The starting design is a nanobody of 117 residues, modelled against the 4a-hydroxytetrahydrobiopterin dehydratase of Polynucleobacter. Every structure and outcome here is a prediction, and no binding measurements are involved.

Target: MRPLSKSNPPNSLNDFIADLPDWQVSADSKVLSREFIFPDFKSAFQFMSLCANLAEELNHHPDWSNSWNRVAVSLTTHSANALTQLDLTMAKTMDQFSKDVLAG

Starting nanobody, numbered sequentially along the chain: QVQLQESGGGLVQPGGSLRLSCAASGSIFSSSIVGWYRQAPGKQREPVAISFPSGSTYYAEPVKGRFTISRDNAQNKVYLQMNSLKPEDTAVYYCWLLDLETVEASWGQGTQVTVSS

This is the structural model for those sequences.
């Protein structure tokens, strides 16, 4: 699989984060986090299955947990000790997948 | 923007089969997530089947075991084989491509699938 981004923070981090209004950025700007809430466990697991395929594709895996209908996600690039384009790509795609699951 | 063109829709009886095809323009197909969404009347568009560049796939629960997605990176095509069709599969089916570098989606114009006696 081809890497999608460099390990260095992008120059347009603030612009890219503007597209992620539902995500929180940690005080040190190293972690993106969001909790996704679904109608039931089946929907939450469907979302996690889509995101697991994405994580394998990017070779970039979230720190996440699931409790019934909730999925808590934290994204960072450990090798860079920072956020990278991989984290931003994953966050934006997860947002799209959550909308897709909730529409069904 | 990648141009996507679907074909293969039509009218079919319950229990029948259809094969949808989608041709994509450009050079990014093989590195992109591609697949099929559908929109039934009065409903929002929903994912049906998605093919990842690595070869892994995703299927929505209502279609598992009945639909099969495949991709041909050499010809920039993605297919959806739909077997054991049910009236609830009636929808406009859209080809979809996500460029993983830009996170930009491209959509086809859609092809109608109608499952009816």
């Amino acid at each position: 699989m081809r890497p999608l981004s460099k390990s260095n923070p992008p120059n347009s981090l603030n612009d890219f984060i503007a597209d992620l209004p539902d995500w929180q950025v940690s005080a040190d700007s190293k972690v993106l986090s969001r909790e996704f809430i679904f109608p039931d466990f089946k929907s939450a697991f469907q979302f996690m299955s889509l995101c697991a395929n994405l994580a394998e594709e990017l070779n970039h895996h979230p720190d996440w947990s699931n409790s019934w209908n909730r999925v808590a996600v934290s994204l960072t690039t450990h090798s860079a000790n920072a956020l990278t384009q991989l984290d931003l790509t994953m966050a934006k795609t997860m947002d799209q997948f959550s909308k897709d699951v909730l529409a069904g | 923007q990648v141009q996507l063109q679907e074909s293969g829709g039509g009218l079919v009886q319950p229990g029948g089969s259809l094969r949808l095809s989608c041709a994509a323009s450009g050079s990014i197909f093989s590195s992109s997530i591609v697949g099929w969404y559908r929109q039934a009347p009065g409903k929002q568009r929903e994912p049906v089947a998605i093919s990842f560049p690595s070869g892994s796939t995703y299927y929505a629960e209502p279609v598992k075991g009945r639909f099969t997605i495949s991709r041909d990176n050499a010809q920039n095509k993605v297919y959806l084989q739909m077997n054991s069709l049910k009236p609830e599969d009636t929808a406009v089916y859209y080809c979809w491509l996500l460029d993983l570098e830009t996170v930009e989606a491209s959509w086809g114009q859609g092809t109608q699938v109608t499952v009816s006696s």

The nanobody lies against a largely helical surface. In CDR2, Phe52 rests on target Asn53, Leu54 and Glu57, Ser54 hydrogen-bonds to target Glu57, and Tyr58 to target Gln46. CDR3 sets Trp96, Leu98, Leu100 and Val103 against target Leu58 and the helix bearing Thr89 to Phe97. Framework Tyr37 hydrogen-bonds to target Asp100. Each mutant is compared with the template, meaning the best design so far.

Problem: Would the S56N/T102S mutant be preferred over the template for engaging the target?

Solution: Yes, it is predicted to bind better. In CDR2, Ser56 only grazes target Asn53, whereas the longer Asn56 hydrogen-bonds to target Glu57. Framework Pro47 also gains target Leu50. CDR3 position 102 has no steady contact either way, so the new bond is the likelier cause, though neither mutation is tried alone. Both enter the template.

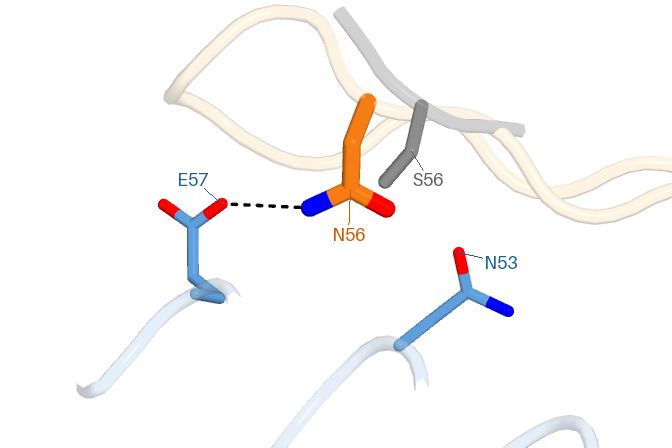
S56N near target Asn53 and Glu57, with the old side chain gray, the new one orange and the target's residues blue. The close-ups each come from a single predicted structure, whose polar contacts are dashed; the text counts only contacts that most of the models share.

Problem: Does I33L/F52L reduce the binder's affinity for the target?

Solution: Yes, predicted affinity falls. Leu52 keeps target Asn53 and Glu57 but misses target Leu54, and CDR1 position 33 also loses its light touch on that leucine. Poorer cover of this hydrophobic spot may be the cost. The template stands.

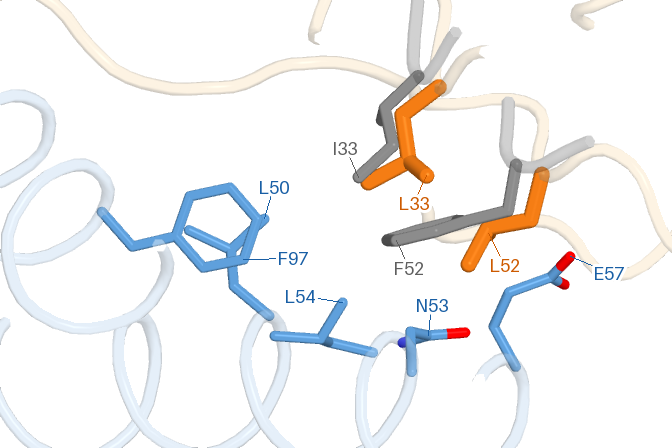
F52L and I33L with target Leu50, Asn53, Leu54, Glu57 and Phe97.

Problem: Evaluate the effect of L100V on affinity for the target.

Solution: Computed affinity decreases. In CDR3, Leu100 brushes target Leu54, Thr89 and Thr93, while Val100 brushes target Leu58 and Thr89. The shorter valine may fill the space less well, but such faint contacts explain little. Leucine stays.

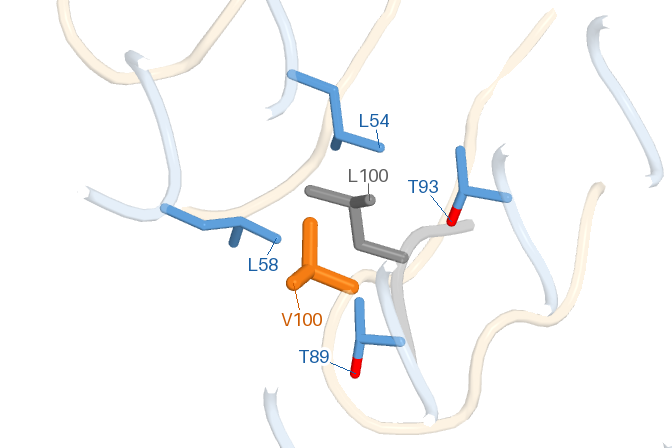
L100V with target Leu54, Leu58, Thr89 and Thr93.

Problem: Following Y58K/V103H, how does the binder compare with the template?

Solution: It is expected to bind worse. Lys58 trades tyrosine's hydrogen bond to target Gln46 for one to target Ser49. His103 leaves valine's place on target Lys92 and Thr93 for Gln85, Leu86 and Thr89. The whole pose shifts, and binder Phe52 slides from target Leu54 to Leu50. Either mutation could be responsible, and neither is kept.

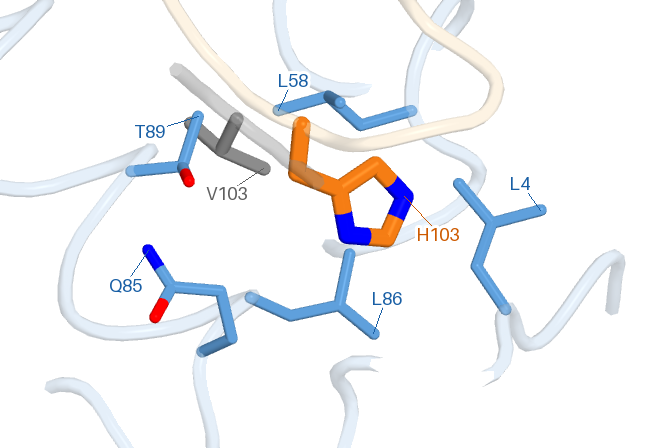
V103H with target Leu4, Leu58, Gln85, Leu86 and Thr89, the old binder laid onto the new pose.

Problem: Would F52W/L98N be favored over the template?

Solution: No, the template is predicted to bind far better. There, Phe52 covers target Asn53, Leu54 and Glu57, and Leu98 lies against target Gln96. The mutant cannot be placed reliably, so its contacts are unknown. Tryptophan may be too bulky, or asparagine a poor substitute for a nonpolar side chain. Both are dropped.

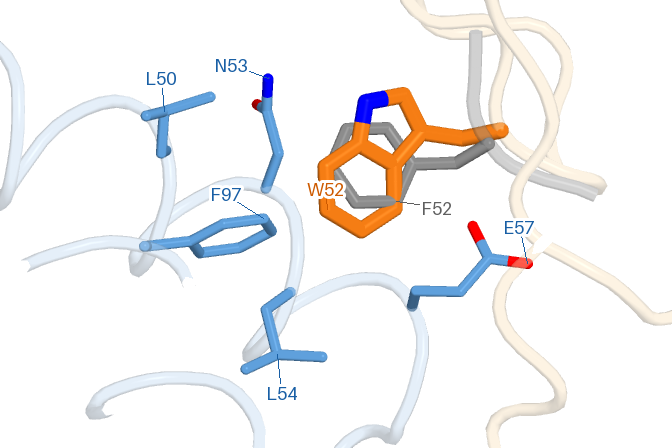
F52W with target Leu50, Asn53, Leu54, Glu57 and Phe97.

Problem: Does N56K lower affinity for the target?

Solution: Yes, in the model it does. Asn56 hydrogen-bonds to target Glu57, whereas Lys56 lies against target Glu56 without a salt bridge. Binder Pro47 also loses target Leu50 and Val101. A positive charge near two glutamates apparently does not make up for a well-placed amide, so asparagine remains.

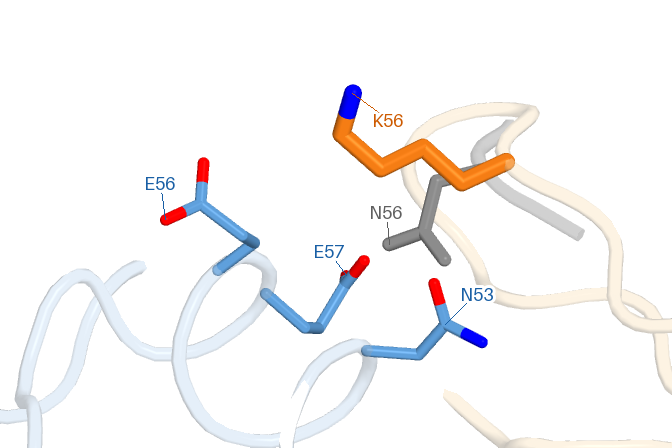
N56K with target Asn53, Glu56 and Glu57.

Problem: Evaluate what P53G does to affinity.

Solution: Predicted affinity drops. The ring of CDR2 Pro53 presses on target Glu57, while Gly53 offers it a backbone hydrogen bond instead. Binder Pro47 again loses the same two contacts. Glycine removes packing surface and loosens a loop, which may outweigh the bond. Proline is retained.

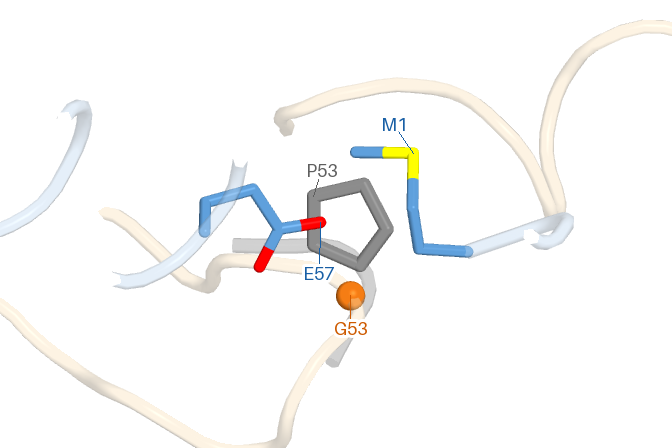
P53G with target Met1 and Glu57.

Problem: After S54R/E101L, how does binding compare with that of the template?

Solution: It is predicted to be stronger. Arg54 keeps the backbone hydrogen bond to target Glu57 and replaces serine's side-chain bond with packing. In CDR3, Glu101 has no steady partner, while Leu101 grazes target Met1 and Leu4. Binder Tyr58 adds packing on target Gln46, though Pro47 loses target Leu50 and Val101 here too. Both mutations make the binder less negative, which may suit an acidic surface, and both join the template.

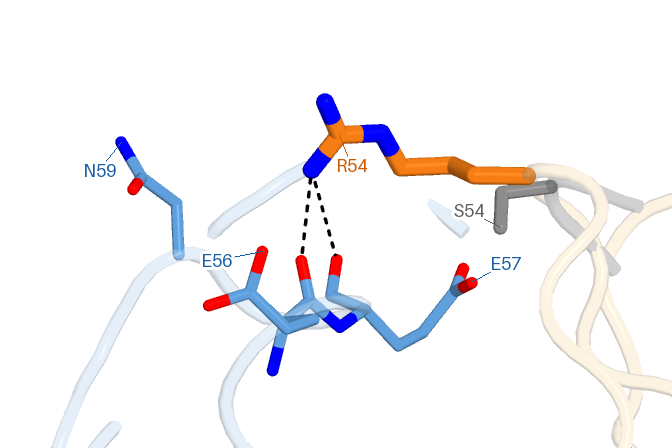
S54R with target Glu56, Glu57 and Asn59.

Problem: Would R54L/N56A be preferred over the template?

Solution: No, its modelled binding is far worse. Like arginine, Leu54 packs against target Glu57 and bonds to it through the backbone. Asn56, by now only skimming target Asn53, Glu56 and Glu57, becomes an alanine that skims Asn53 alone. These small changes hardly explain the loss, though two nonpolar groups may sit poorly beside glutamates. The template is unchanged.

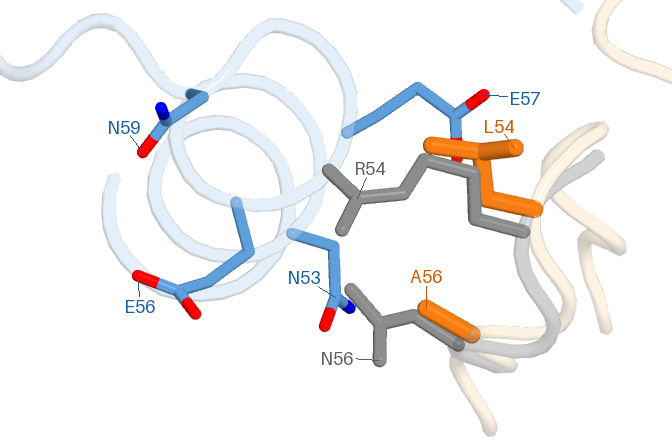
R54L and N56A with target Asn53, Glu56, Glu57 and Asn59.

Problem: Does F52Y reduce affinity for the target?

Solution: No, predicted affinity stays about the same. Tyr52 preserves the ring's contacts with target Asn53, Leu54 and Glu57 and adds a hydrogen bond to the backbone of target Leu50. That bond may only repay the cost of taking a hydroxyl out of water. The template keeps phenylalanine.

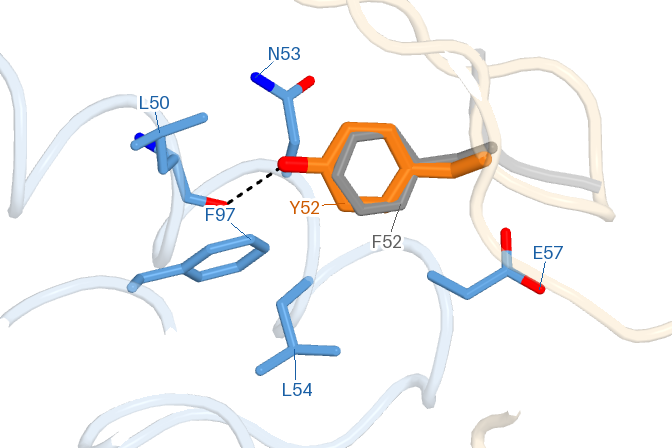
F52Y with target Leu50, Asn53, Leu54, Glu57 and Phe97.

Problem: Evaluate the effect of T57D/L98E on affinity.

Solution: Affinity is expected to decrease. Thr57 in CDR2 and Leu98 in CDR3 only brush target Asn53 and Thr93, respectively. Asp57 makes a backbone hydrogen bond to target Asn53, Glu98 packs against target Gln96, and binder Asn56 gains bonds, although Pro47, Tyr58 and Val103 each lose some packing. Two added negative charges may be unwelcome near the target's own acids. Neither is adopted.

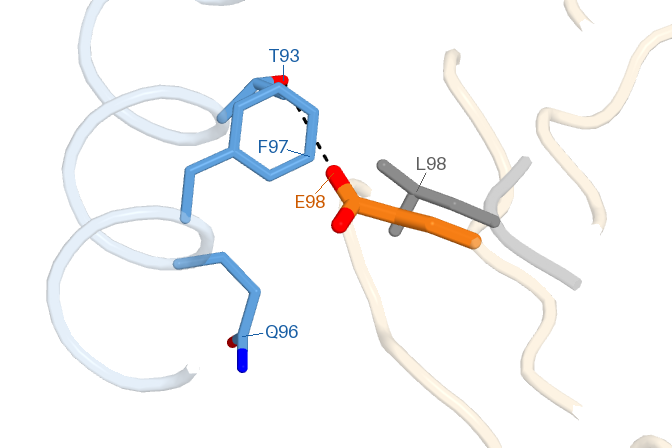
L98E with target Thr93, Gln96 and Phe97.

Problem: Following R54S, how does the binder compare with the template?

Solution: It is computed to bind worse. Ser54 regains its side-chain hydrogen bond to target Glu57 but gives up arginine's packing there, and binder Pro47, Tyr58 and Val103 each lose a contact. Because Leu101 remains, this reversal shows that Arg54 contributes in its own right, perhaps through length and charge, although no salt bridge appears. Arginine stays.

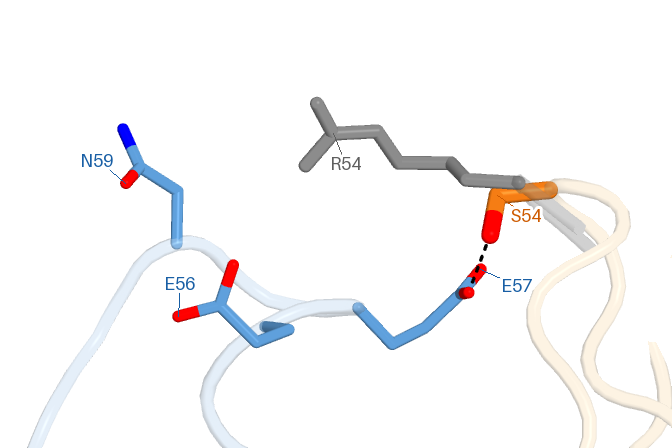
R54S with target Glu56, Glu57 and Asn59.

Problem: Would T57V/Y58R engage the target better than the template?

Solution: No, it is predicted to bind much worse. Val57 loses threonine's faint touch on target Asn53. Arg58 still lies on target Ser49 and Leu50 but forfeits both the hydrogen bond and the packing that tyrosine makes with target Gln46. That looks the greater loss, though the two are not separated. Both mutations are discarded.

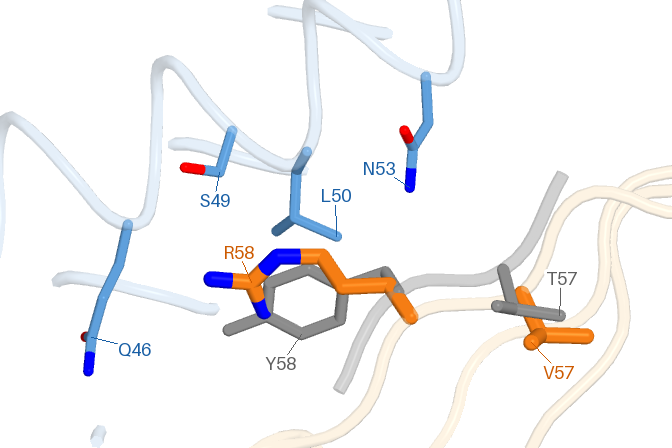
Y58R and T57V with target Gln46, Ser49, Leu50 and Asn53.

Problem: Does A105R reduce the binder's affinity?

Solution: No, it raises predicted affinity. Ala105 in CDR3 has no lasting contact, whereas Arg105 forms a salt bridge with target Asp100 and both packs against and hydrogen-bonds to target Gln96. Binder Val103 gains a backbone bond to that glutamine too. Arginine seems to have the reach and charge this spot needs, and the mutant becomes the template.

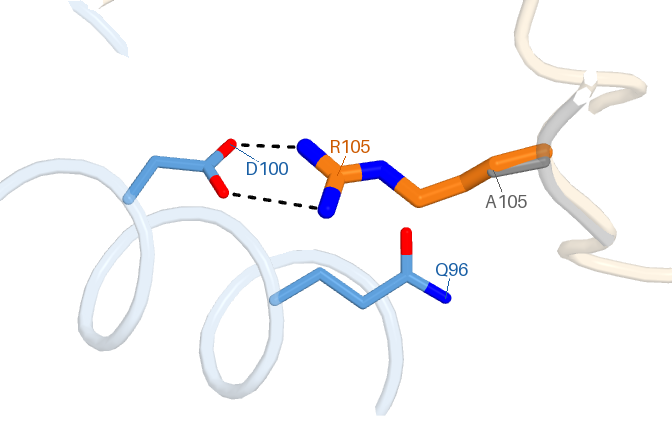
A105R with target Gln96 and Asp100.

Problem: Evaluate how Y58I/L98Y affects affinity.

Solution: Modelled affinity falls sharply. Ile58 keeps target Ser49 and Leu50 but cannot make tyrosine's hydrogen bond to target Gln46. Tyr98 packs against and bonds to target Thr93, which leucine merely grazes, while binder Val103 loses its bond to target Gln96. The lost bonds may outweigh the new one, and the template holds.

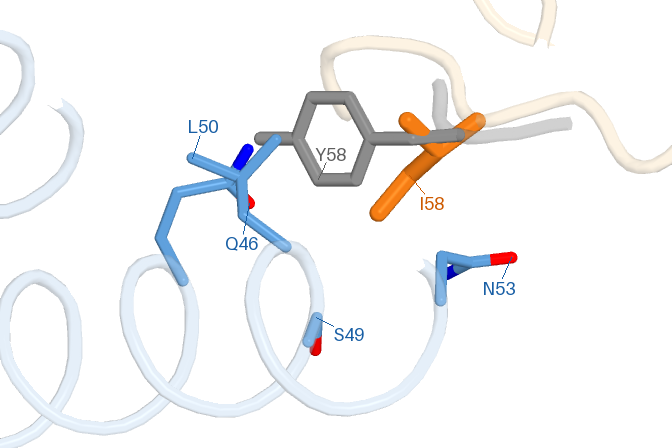
Y58I with target Gln46, Ser49, Leu50 and Asn53.

Problem: With Y58L, how does the binder compare with the template?

Solution: It is predicted to bind worse. Leu58 retains target Ser49 and Leu50 but loses the bond to target Gln46. Binder Gln44, Phe52 and Trp96 also come away from target Ala103, Leu54 and Phe97, respectively. This single mutation suggests that tyrosine helps seat the whole interface, and Tyr58 is kept.

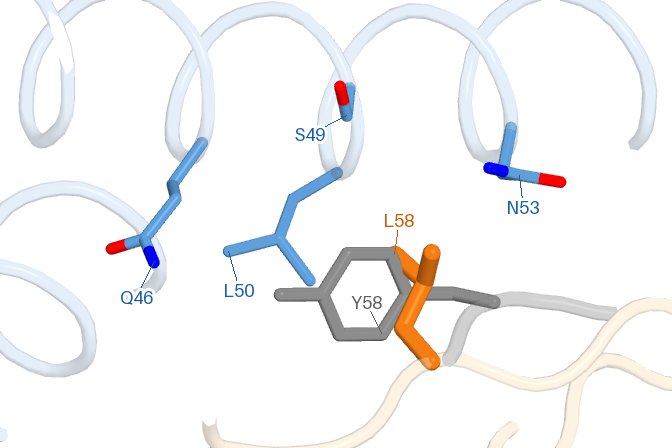
Y58L with target Gln46, Ser49, Leu50 and Asn53.

The best design overall carries S54R/S56N/E101L/T102S/A105R. It is predicted to bind far better than the start, with a confidently modelled interface.

Final nanobody: QVQLQESGGGLVQPGGSLRLSCAASGSIFSSSIVGWYRQAPGKQREPVAISFPRGNTYYAEPVKGRFTISRDNAQNKVYLQMNSLKPEDTAVYYCWLLDLLSVERSWGQGTQVTVSS

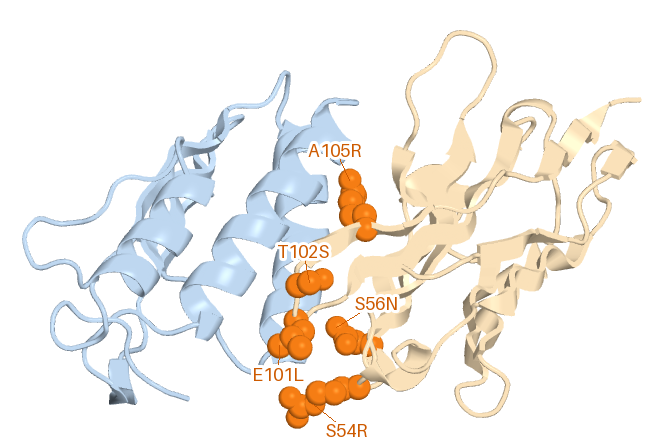
The final complex, with the target pale blue, the binder pale orange and the side chains that differ from the start as orange spheres.

What, then, does this target want? In CDR2, the predictions favor phenylalanine or tyrosine at binder position 52 to cover target Leu54, with Pro53 and Arg54 against target Glu57 and asparagine rather than lysine at 56. They favor tyrosine at 58, since every replacement loses the bond to target Gln46 and belongs to a mutant with weaker predicted binding.

In CDR3, they favor Arg105 reaching target Gln96 and Asp100, and leucine over valine at 100. Binder Val103 on target Thr89 and Lys92, Trp96 on target Phe97 and Tyr37 on target Asp100 also carry the interface, though the last two are never varied.

The predictions argue against glycine at binder position 53 and, on evidence from double mutants only, against added acids, a wholly nonpolar pair at 54 and 56, and replacing Leu98. An extra hydrogen bond or positive charge is not enough by itself: the predictions favor those that find a partner while leaving the aromatic contacts in place.